Mutating a minibinder against a DUF5666 domain

The target, a DUF5666 domain-containing protein from Pseudomonadota: MTRLRFSARTAAVVALLTAALPLPASAQSTAAAPTRVRATINAVHSSAVDVTDTSGNKATVTLPVDISVTQVAPIEPSAIRAGSYIGTAAVKEPDGTLRALEVHVFPEAMRGTGDGHRPYDLGPNSSMTNGTVEQAGAVTGAQGRTLSVKYKDGEQRIVVPPQVPIVTFEPGRRDDLKAGAHVVMFVRADAQGTLVAQRVLVGKDGMVPPM

The starting minibinder, 67 residues long: MEKTVVKEQELTDEDGDEWKVVATLTFDVDDAMALAEWNGYLYKKNSDGEYEYKGRTNEFLKELFSQ

Structure prediction before any mutation:
């Protein structure tokens, strides 16, 4: 397929719309929040994928025709700056410090998403903190850098070791969901007990999504 | 609560024809994990100067939603 070659003349400035696009009536369900499933794709079918989760359990998950796919891509640590809006999974060390397991930098358009601090399921005593970086300290020896992250009703200091994955979110495609790909799927069971993906995060170029 | 952010970009192809991409990013503002829906819509300007819808696209979405 020949791709169109373009030269950009004018970039339109962000237009923020509050008008609702038509939504499916199924959004009226009071069903529980989707379950997070961390897995590797074993096989791809026309309307489903077979996966093995991180505990070794196998499942078949239905993919709606219009499934939304997001790529998780690595970025340079220098992309975290004062003013960046981030999320970070962290564990509390015995000395009370929070040590990051990963940092994800949100696209600017998503600023404010999930603002706050709460328990997370990425290990014992893990938390997720979403907020604005107020200070992004320099790396100090083997400890790495310390971030000061501010949210509406608080703030946290988070130590980011040098080897911790730092990632962002990019548009993905259904074709990114292929055998060997590593995913985080958000899944609900339908009325018949069939597992249906609501949204999928996929690691870019074979990456395991770190969150 | 869902929020939709819309971005547009005007483009010119090698033949001088004018195009517009309308990109949308929809997400749940309350979810700590960014559950995002990405959409792109491609338009081409006709001889009357009006943009006609030409279909969906995944092109330019990353560029438009990078800061």
């Amino acid at each position: 397929m020949t791709r169109l070659r373009f030269s950009a003349r004018t970039a339109a400035v962000v237009a923020l719309l509050t008008a609702a696009l038509p939504l499916p009536a199924s959004a009226q369900s009071t069903a529980a929040a989707p379950t997070r499933v961390r897995a590797t794709i074993n096989a791809v079918h026309s309307s489903a994928v077979d996966v093995t989760d991180t505990s070794g359990n196998k499942a078949t998950v239905t993919l709606p025709v219009d499934i939304s796919v997001t790529q998780v891509a690595p970025i340079e640590p220098s992309a975290i700056r004062a003013g960046s809006y981030i999320g970070t999974a962290a564990v509390k060390e015995p000395d009370g410090t929070l040590r990051a397991l990963e940092v994800h930098v949100f696209p600017e358009a998503m600023r404010g998403t999930g603002d706050g601090h709460r328990p997370y399921d990425l290990g014992p005593n893990s938390s997720m903190t979403n907020g604005t970086v107020e200070q992004a300290g320099a790396v100090t020896g083997a400890q790495g850098r310390t971030l000061s992250v501010k949210y509406k009703d608080g703030e946290q200091r988070i130590v980011v070791p040098p080897q911790v994955p730092i990632v962002t979110f990019e548009p993905g495609r259904r074709d990114d969901l292929k055998a060997g790909a590593h995913v985080v799927m958000f899944v609900r069971a339908d009325a018949q007990g069939t597992l249906v993906a609501q949204r999928v995060l996929v690691g870019k170029d074979g990456m395991v999504p770190p969150m | 609560m869902e929020k939709t952010v819309v971005k547009e970009q005007e483009l010119t192809d090698e033949d001088g024809d004018e195009w517009k991409v309308v990109a949308t990013l929809t997400f749940d503002v309350d979810d700590a994990m960014a559950l995002a829906e990405w959409n792109g819509y491609l338009y081409k300007k006709n001889s009357d100067g009006e943009y006609e819808y030409k279909g969906r696209t995944n092109e330019f979405l990353k560029e438009l939603f990078s800061q």

The site combined target strands, carrying S68, T70, F169–P171, F186 and R199, with loops that included F106–G114. The binder's first strand also lay along the target's N-terminal segment. All structures and outcomes here were computed, not measured. Each mutant was compared with the working design, the best up to that point. Residues belong to the binder unless marked as the target's.

1. D30→N and E37→W altered a loop residue grazing target G114 and a strand residue resting on target S68. Predicted binding went sharply downward. N30 still grazed the same glycine, while W37 spread over target Q28, S68 and R199. Either the lost negative charges or the added bulk might have been responsible.

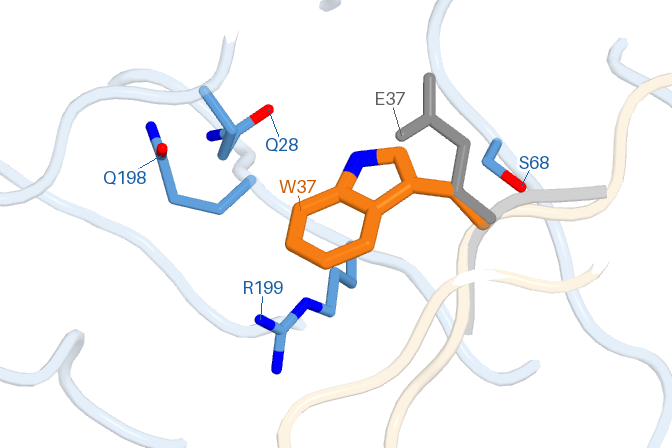
E37→W near target Q28, S68 and R199, with the old side chain gray, the new one orange and target residues blue. The close-ups each come from a single predicted structure, whose polar contacts are dashed; the text counts only contacts that most of the models share.

2. F27→V and Q67→N shortened residues that lay against target A109 and M110, and target E108, respectively. The pair seemed to diminish predicted affinity. N67 kept its partner, but V27 no longer reached target A109, and W38 lost target F169. Thinner hydrophobic coverage was a plausible cause.

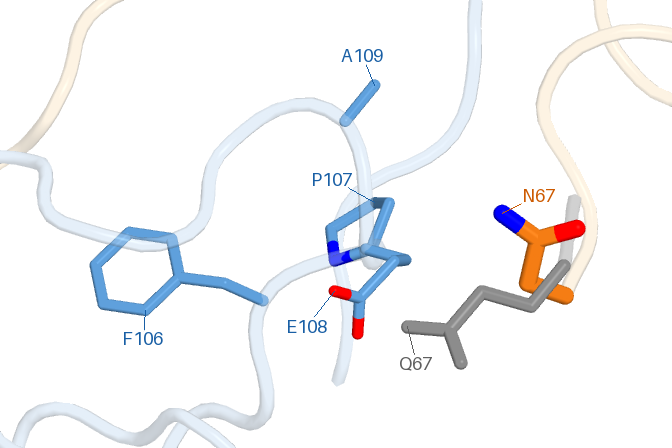
Q67→N beside target F106, P107, E108 and A109.

3. The binder was changed by D28→Y, at a strand position that only brushed target T113. The model predicted impaired binding. Y28 leaned on target R199, but W38 lost target F169 and E59 lost its salt bridge to target R3. The large ring may have shifted the binder's seating.

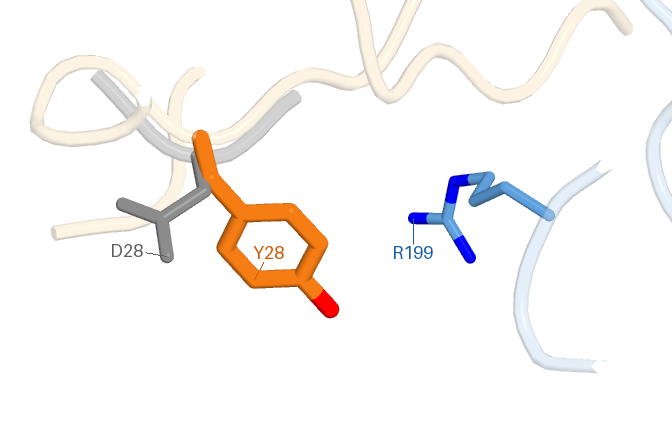
D28→Y with target R199.

4. L35→Q, A36→I and Q67→K came together. L35 had touched target F186 and R199, A36's backbone had hydrogen-bonded to target S68, and Q67 had met target E108. A large impairment was predicted. I36 added target M110 and F169, and K67 formed a salt bridge with target E108, though near the like-charged target R111. Polar Q35 lost target F186, a hydrophobic contact that may have outweighed those gains.

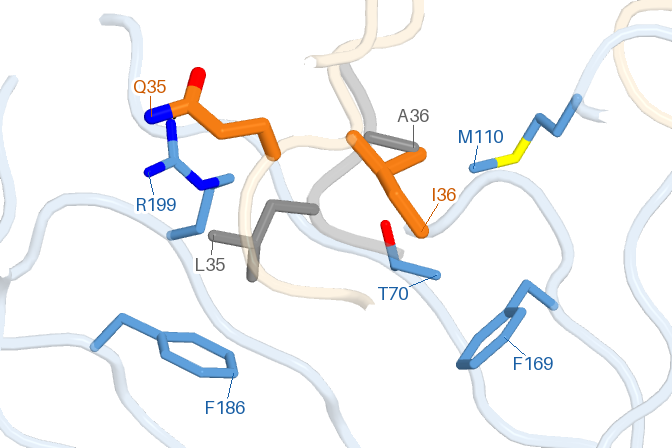
A36→I and L35→Q among target T70, M110, F169, F186 and R199.

5. V6→T replaced a residue skimming target V14 and A15, and A34→G removed a methyl group lying against target F106 and M110. Computed binding moved upward, and this became the working design. T6 paired backbones with target L16, although E8 and E10 lost their backbone pairings. G34 made little contact, but M33 reached target H104, A36 reached target M110, and L35's backbone bonded to target R199. Glycine may have let the loop settle, though neither mutation was tested alone.

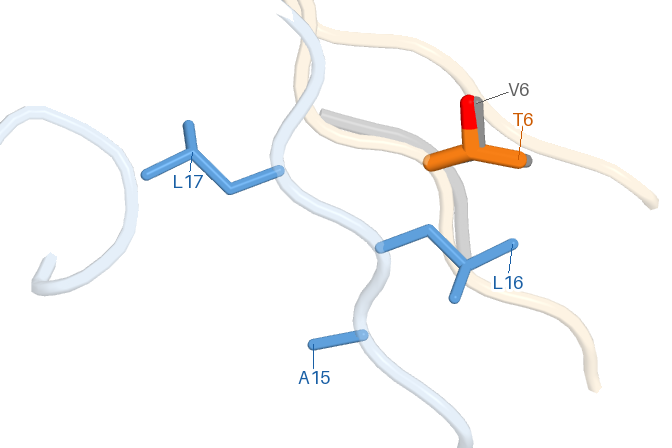
V6→T alongside target A15, L16 and L17.

6. Q9→M changed a first-strand residue that by now only grazed target R9. It appeared to enhance predicted affinity and was carried forward. M9 merely brushed target R9 and T10, so its own contacts explained little. Farther away, W38 gained a backbone hydrogen bond to target S68, suggesting an indirect effect.

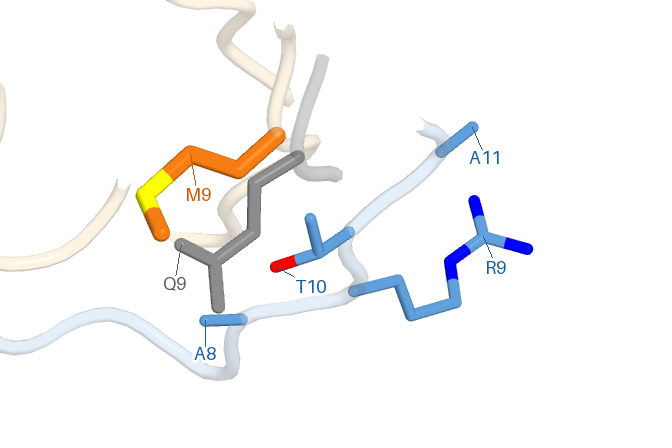
Q9→M near target A8, R9, T10 and A11.

7. D30→A removed the carboxylate from the loop position grazing target G114. What followed was a large predicted impairment. A30 made the same faint contact, but M33 lost target H104 and M128. Aspartate often stabilizes turns, so D30 may have shaped the loop that presented M33. That would also fit the first mutant, which carried D30→N.

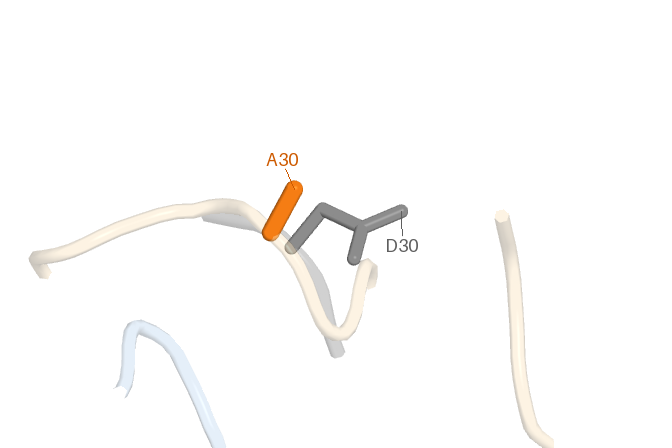
D30→A, with no target residue close enough to be drawn.

8. K7→R, A36→P and R56→K were combined. K7 had skimmed target V13, A36 had rested on target M110, and R56 had no consistent partner. The prediction was an improvement, and all three joined the working design. R7 only brushed target A109 and K56 stayed unengaged. P36 lay against target T70 and M110, with a backbone hydrogen bond to target R199. Proline's compact ring may have stiffened the loop in a useful shape, though its contribution was not isolated.

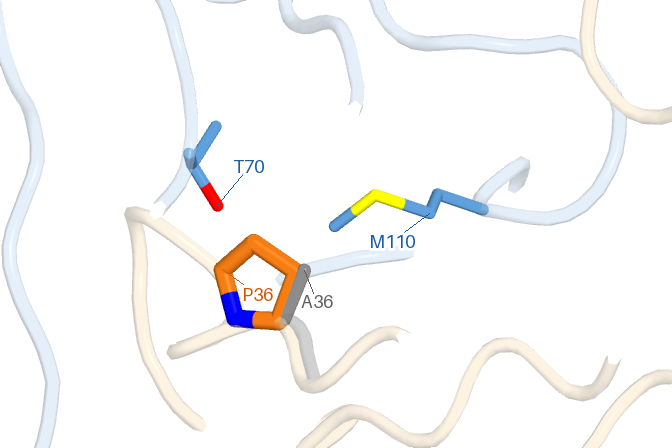
A36→P with target T70 and M110.

9. F27→W and W38→F exchanged aromatic rings. F27 had covered target A109 and M110, while W38 had hydrogen-bonded to target S68 and T70 and lain across target F169–P171. Modelled binding went downward. W27 added a hydrogen bond to target T113. F38 kept the packing but neither of tryptophan's bonds, and M33 lost target F186. Phenylalanine lacks the indole NH, a possible source of the decline.

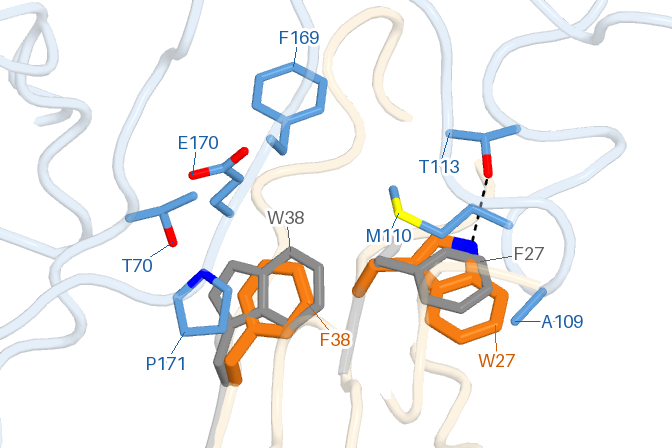
W38→F and F27→W near target T70, A109, M110, T113 and F169–P171, with the old binder laid onto the new pose.

10. M33→L altered the residue touching target H104, M128, F186 and M211, and E37→V altered one that touched target S68 and now formed a salt bridge with target R199. Predicted affinity seemed intact, and the working design stayed. L33 retained only target H104 and M211. V37 kept its packing without the salt bridge. Renewed contact between L35 and target R199 may have compensated.

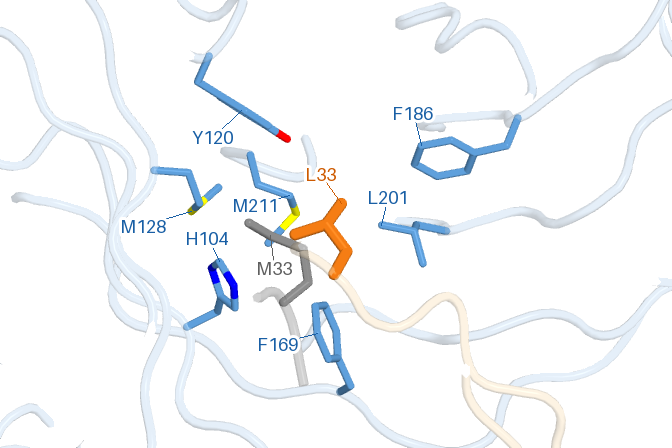
M33→L among target H104, M128, F186 and M211.

11. The binder was changed by E37→A alone, trimming the side chain that met target S68 and R199. No net effect on binding was predicted, and the mutation was not kept. A37 still touched target R199. The salt bridge apparently contributed little, perhaps because pairing charges barely repaid the cost of shedding their water.

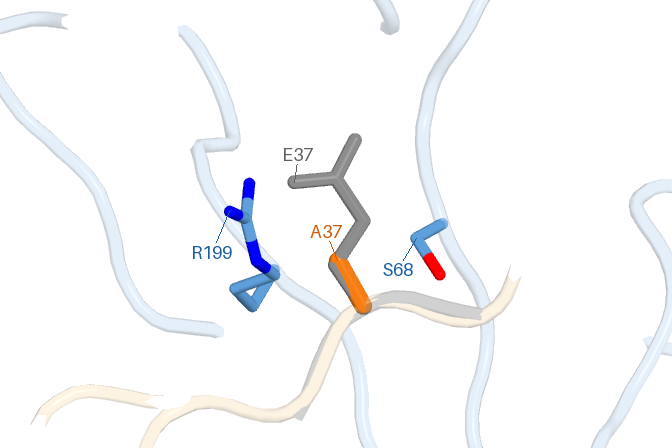
E37→A beside target S68 and R199, with the old binder laid onto the new pose.

12. L25→R, E37→G and K62→Y were made together. L25 had touched target M110, E37 target S68 and R199, and K62 target P171 and E170, forming a salt bridge with the latter. Severe impairment was predicted. The binder could not be placed reliably, so no new contacts could be read. Charge against methionine, a strand loosened by glycine and a lost ion pair were all candidate causes.

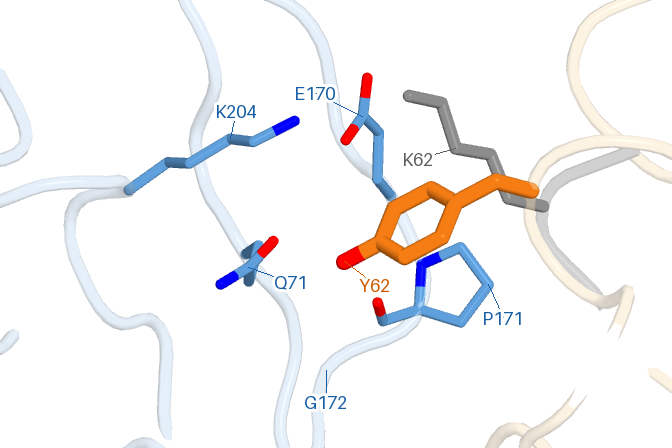
K62→Y near target E170, P171 and K204, with the mutant laid onto the earlier design's pose.

13. R7→K, A32→P and E37→S changed residues that respectively brushed target A109, bonded through the backbone to target N130, and paired with target R199. Computed binding moved neither way, leaving the working design in place. K7 had no lasting partner and S37 made only faint contact. P32 kept the backbone bond and added target R118, suggesting that the loop could accommodate proline there.

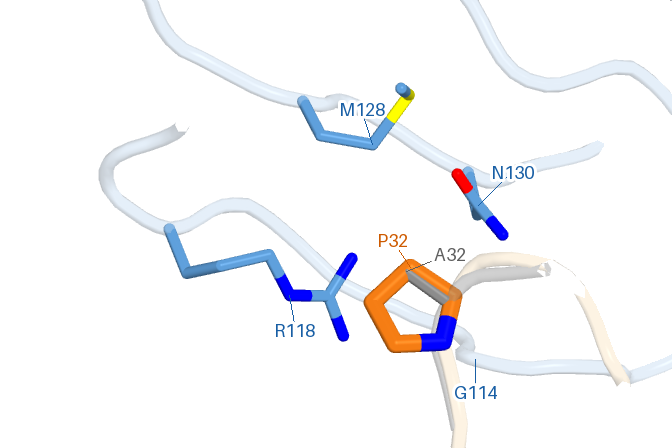
A32→P near target G114, R118, M128 and N130.

14. L35→Q and L61→H made two leucines polar. L35 had touched target P34 and F186, and L61, in the helix, target P171. The pair seemed to diminish predicted affinity. Q35 kept target F186 but lost target P34, H61 stayed on target P171, and W38 lost target F169. These nonpolar surfaces probably suited leucine better.

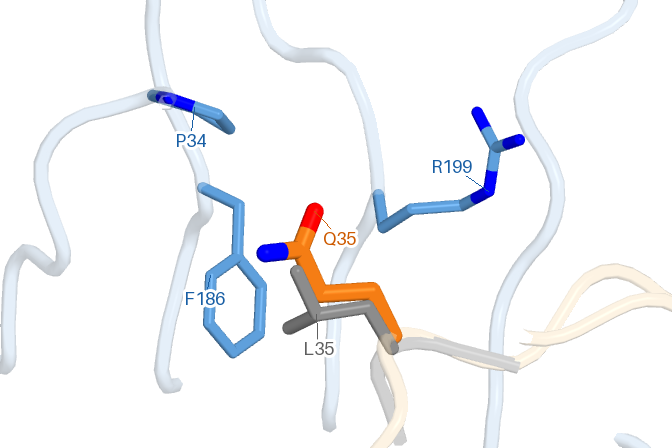
L35→Q near target P34, F186 and R199, with the old binder laid onto the new pose.

15. The binder was changed by F27→P, at the ring covering target A109 and M110, and A32→V, at the backbone link to target N130. A large impairment was predicted, and no dependable binding arrangement emerged. Proline lacks the backbone NH used in strand pairing, so P27 may have disrupted the sheet, although V32 could also have contributed.

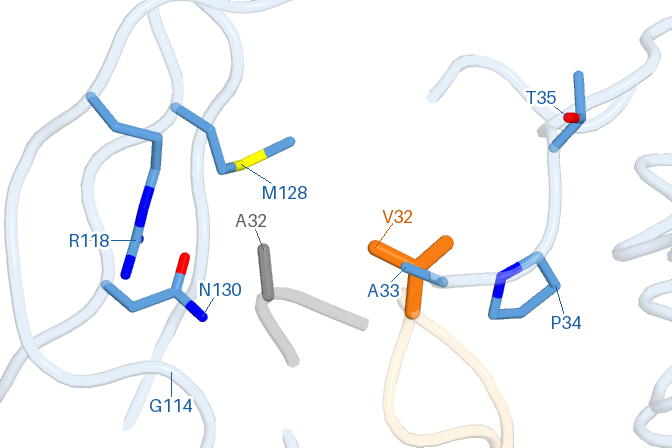
A32→V near target G114, R118 and N130, with the mutant laid onto the earlier design's pose.

16. W38→F replaced the tryptophan bonded to target S68 and T70, and N39→Y enlarged a neighbor with no regular contact. The prediction was impaired binding. Y39 reached target S68, while F38 again kept the packing without the hydrogen bonds. This repeated pattern pointed toward W38, although it was never mutated alone.

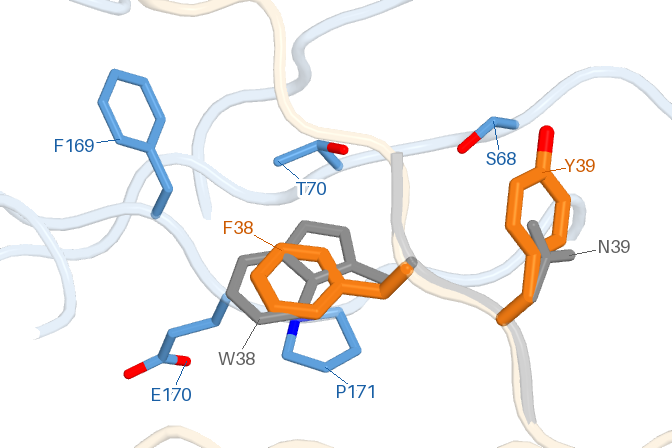
W38→F and N39→Y near target S68, T70 and F169–P171, with the old binder laid onto the new pose.

The best design was mutant 8, carrying V6→T, K7→R, Q9→M, A34→G, A36→P and R56→K. It had a confidently modelled interface and was predicted to bind far better than the start.

Its sequence: MEKTVTREMELTDEDGDEWKVVATLTFDVDDAMGLPEWNGYLYKKNSDGEYEYKGKTNEFLKELFSQ

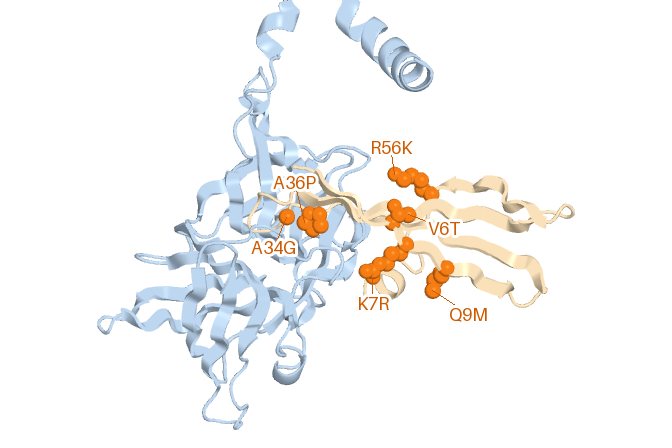
The final complex, with the target pale blue, the binder pale orange and side chains that differ from the start as orange spheres.

For this target, the predictions favored hydrophobic packing presented by a well-shaped loop. L25 and F27 covered target M110, M33 met the patch around target H104 and M211, and L35 and L61 supplied nonpolar contact to target F186 and P171. Position 38 appeared to want tryptophan, which both packed on target F169–P171 and hydrogen-bonded to target T70. Backbone bonds from V29 and A32 to target G114 and N130 anchored the loop, and K62 paired with target E170.

Within the loop, the predictions favored keeping D30 despite its minimal contact, while G34 and P36 each arrived in an improving combination. Position 37 tolerated alanine, serine or valine, so its salt bridge looked optional. The clearest changes to avoid were alanine at 30 and tyrosine at 28. On the weaker evidence of combined mutations, the predictions also disfavored replacing F27 or W38, and putting polar or charged side chains at 25, 35 or 61.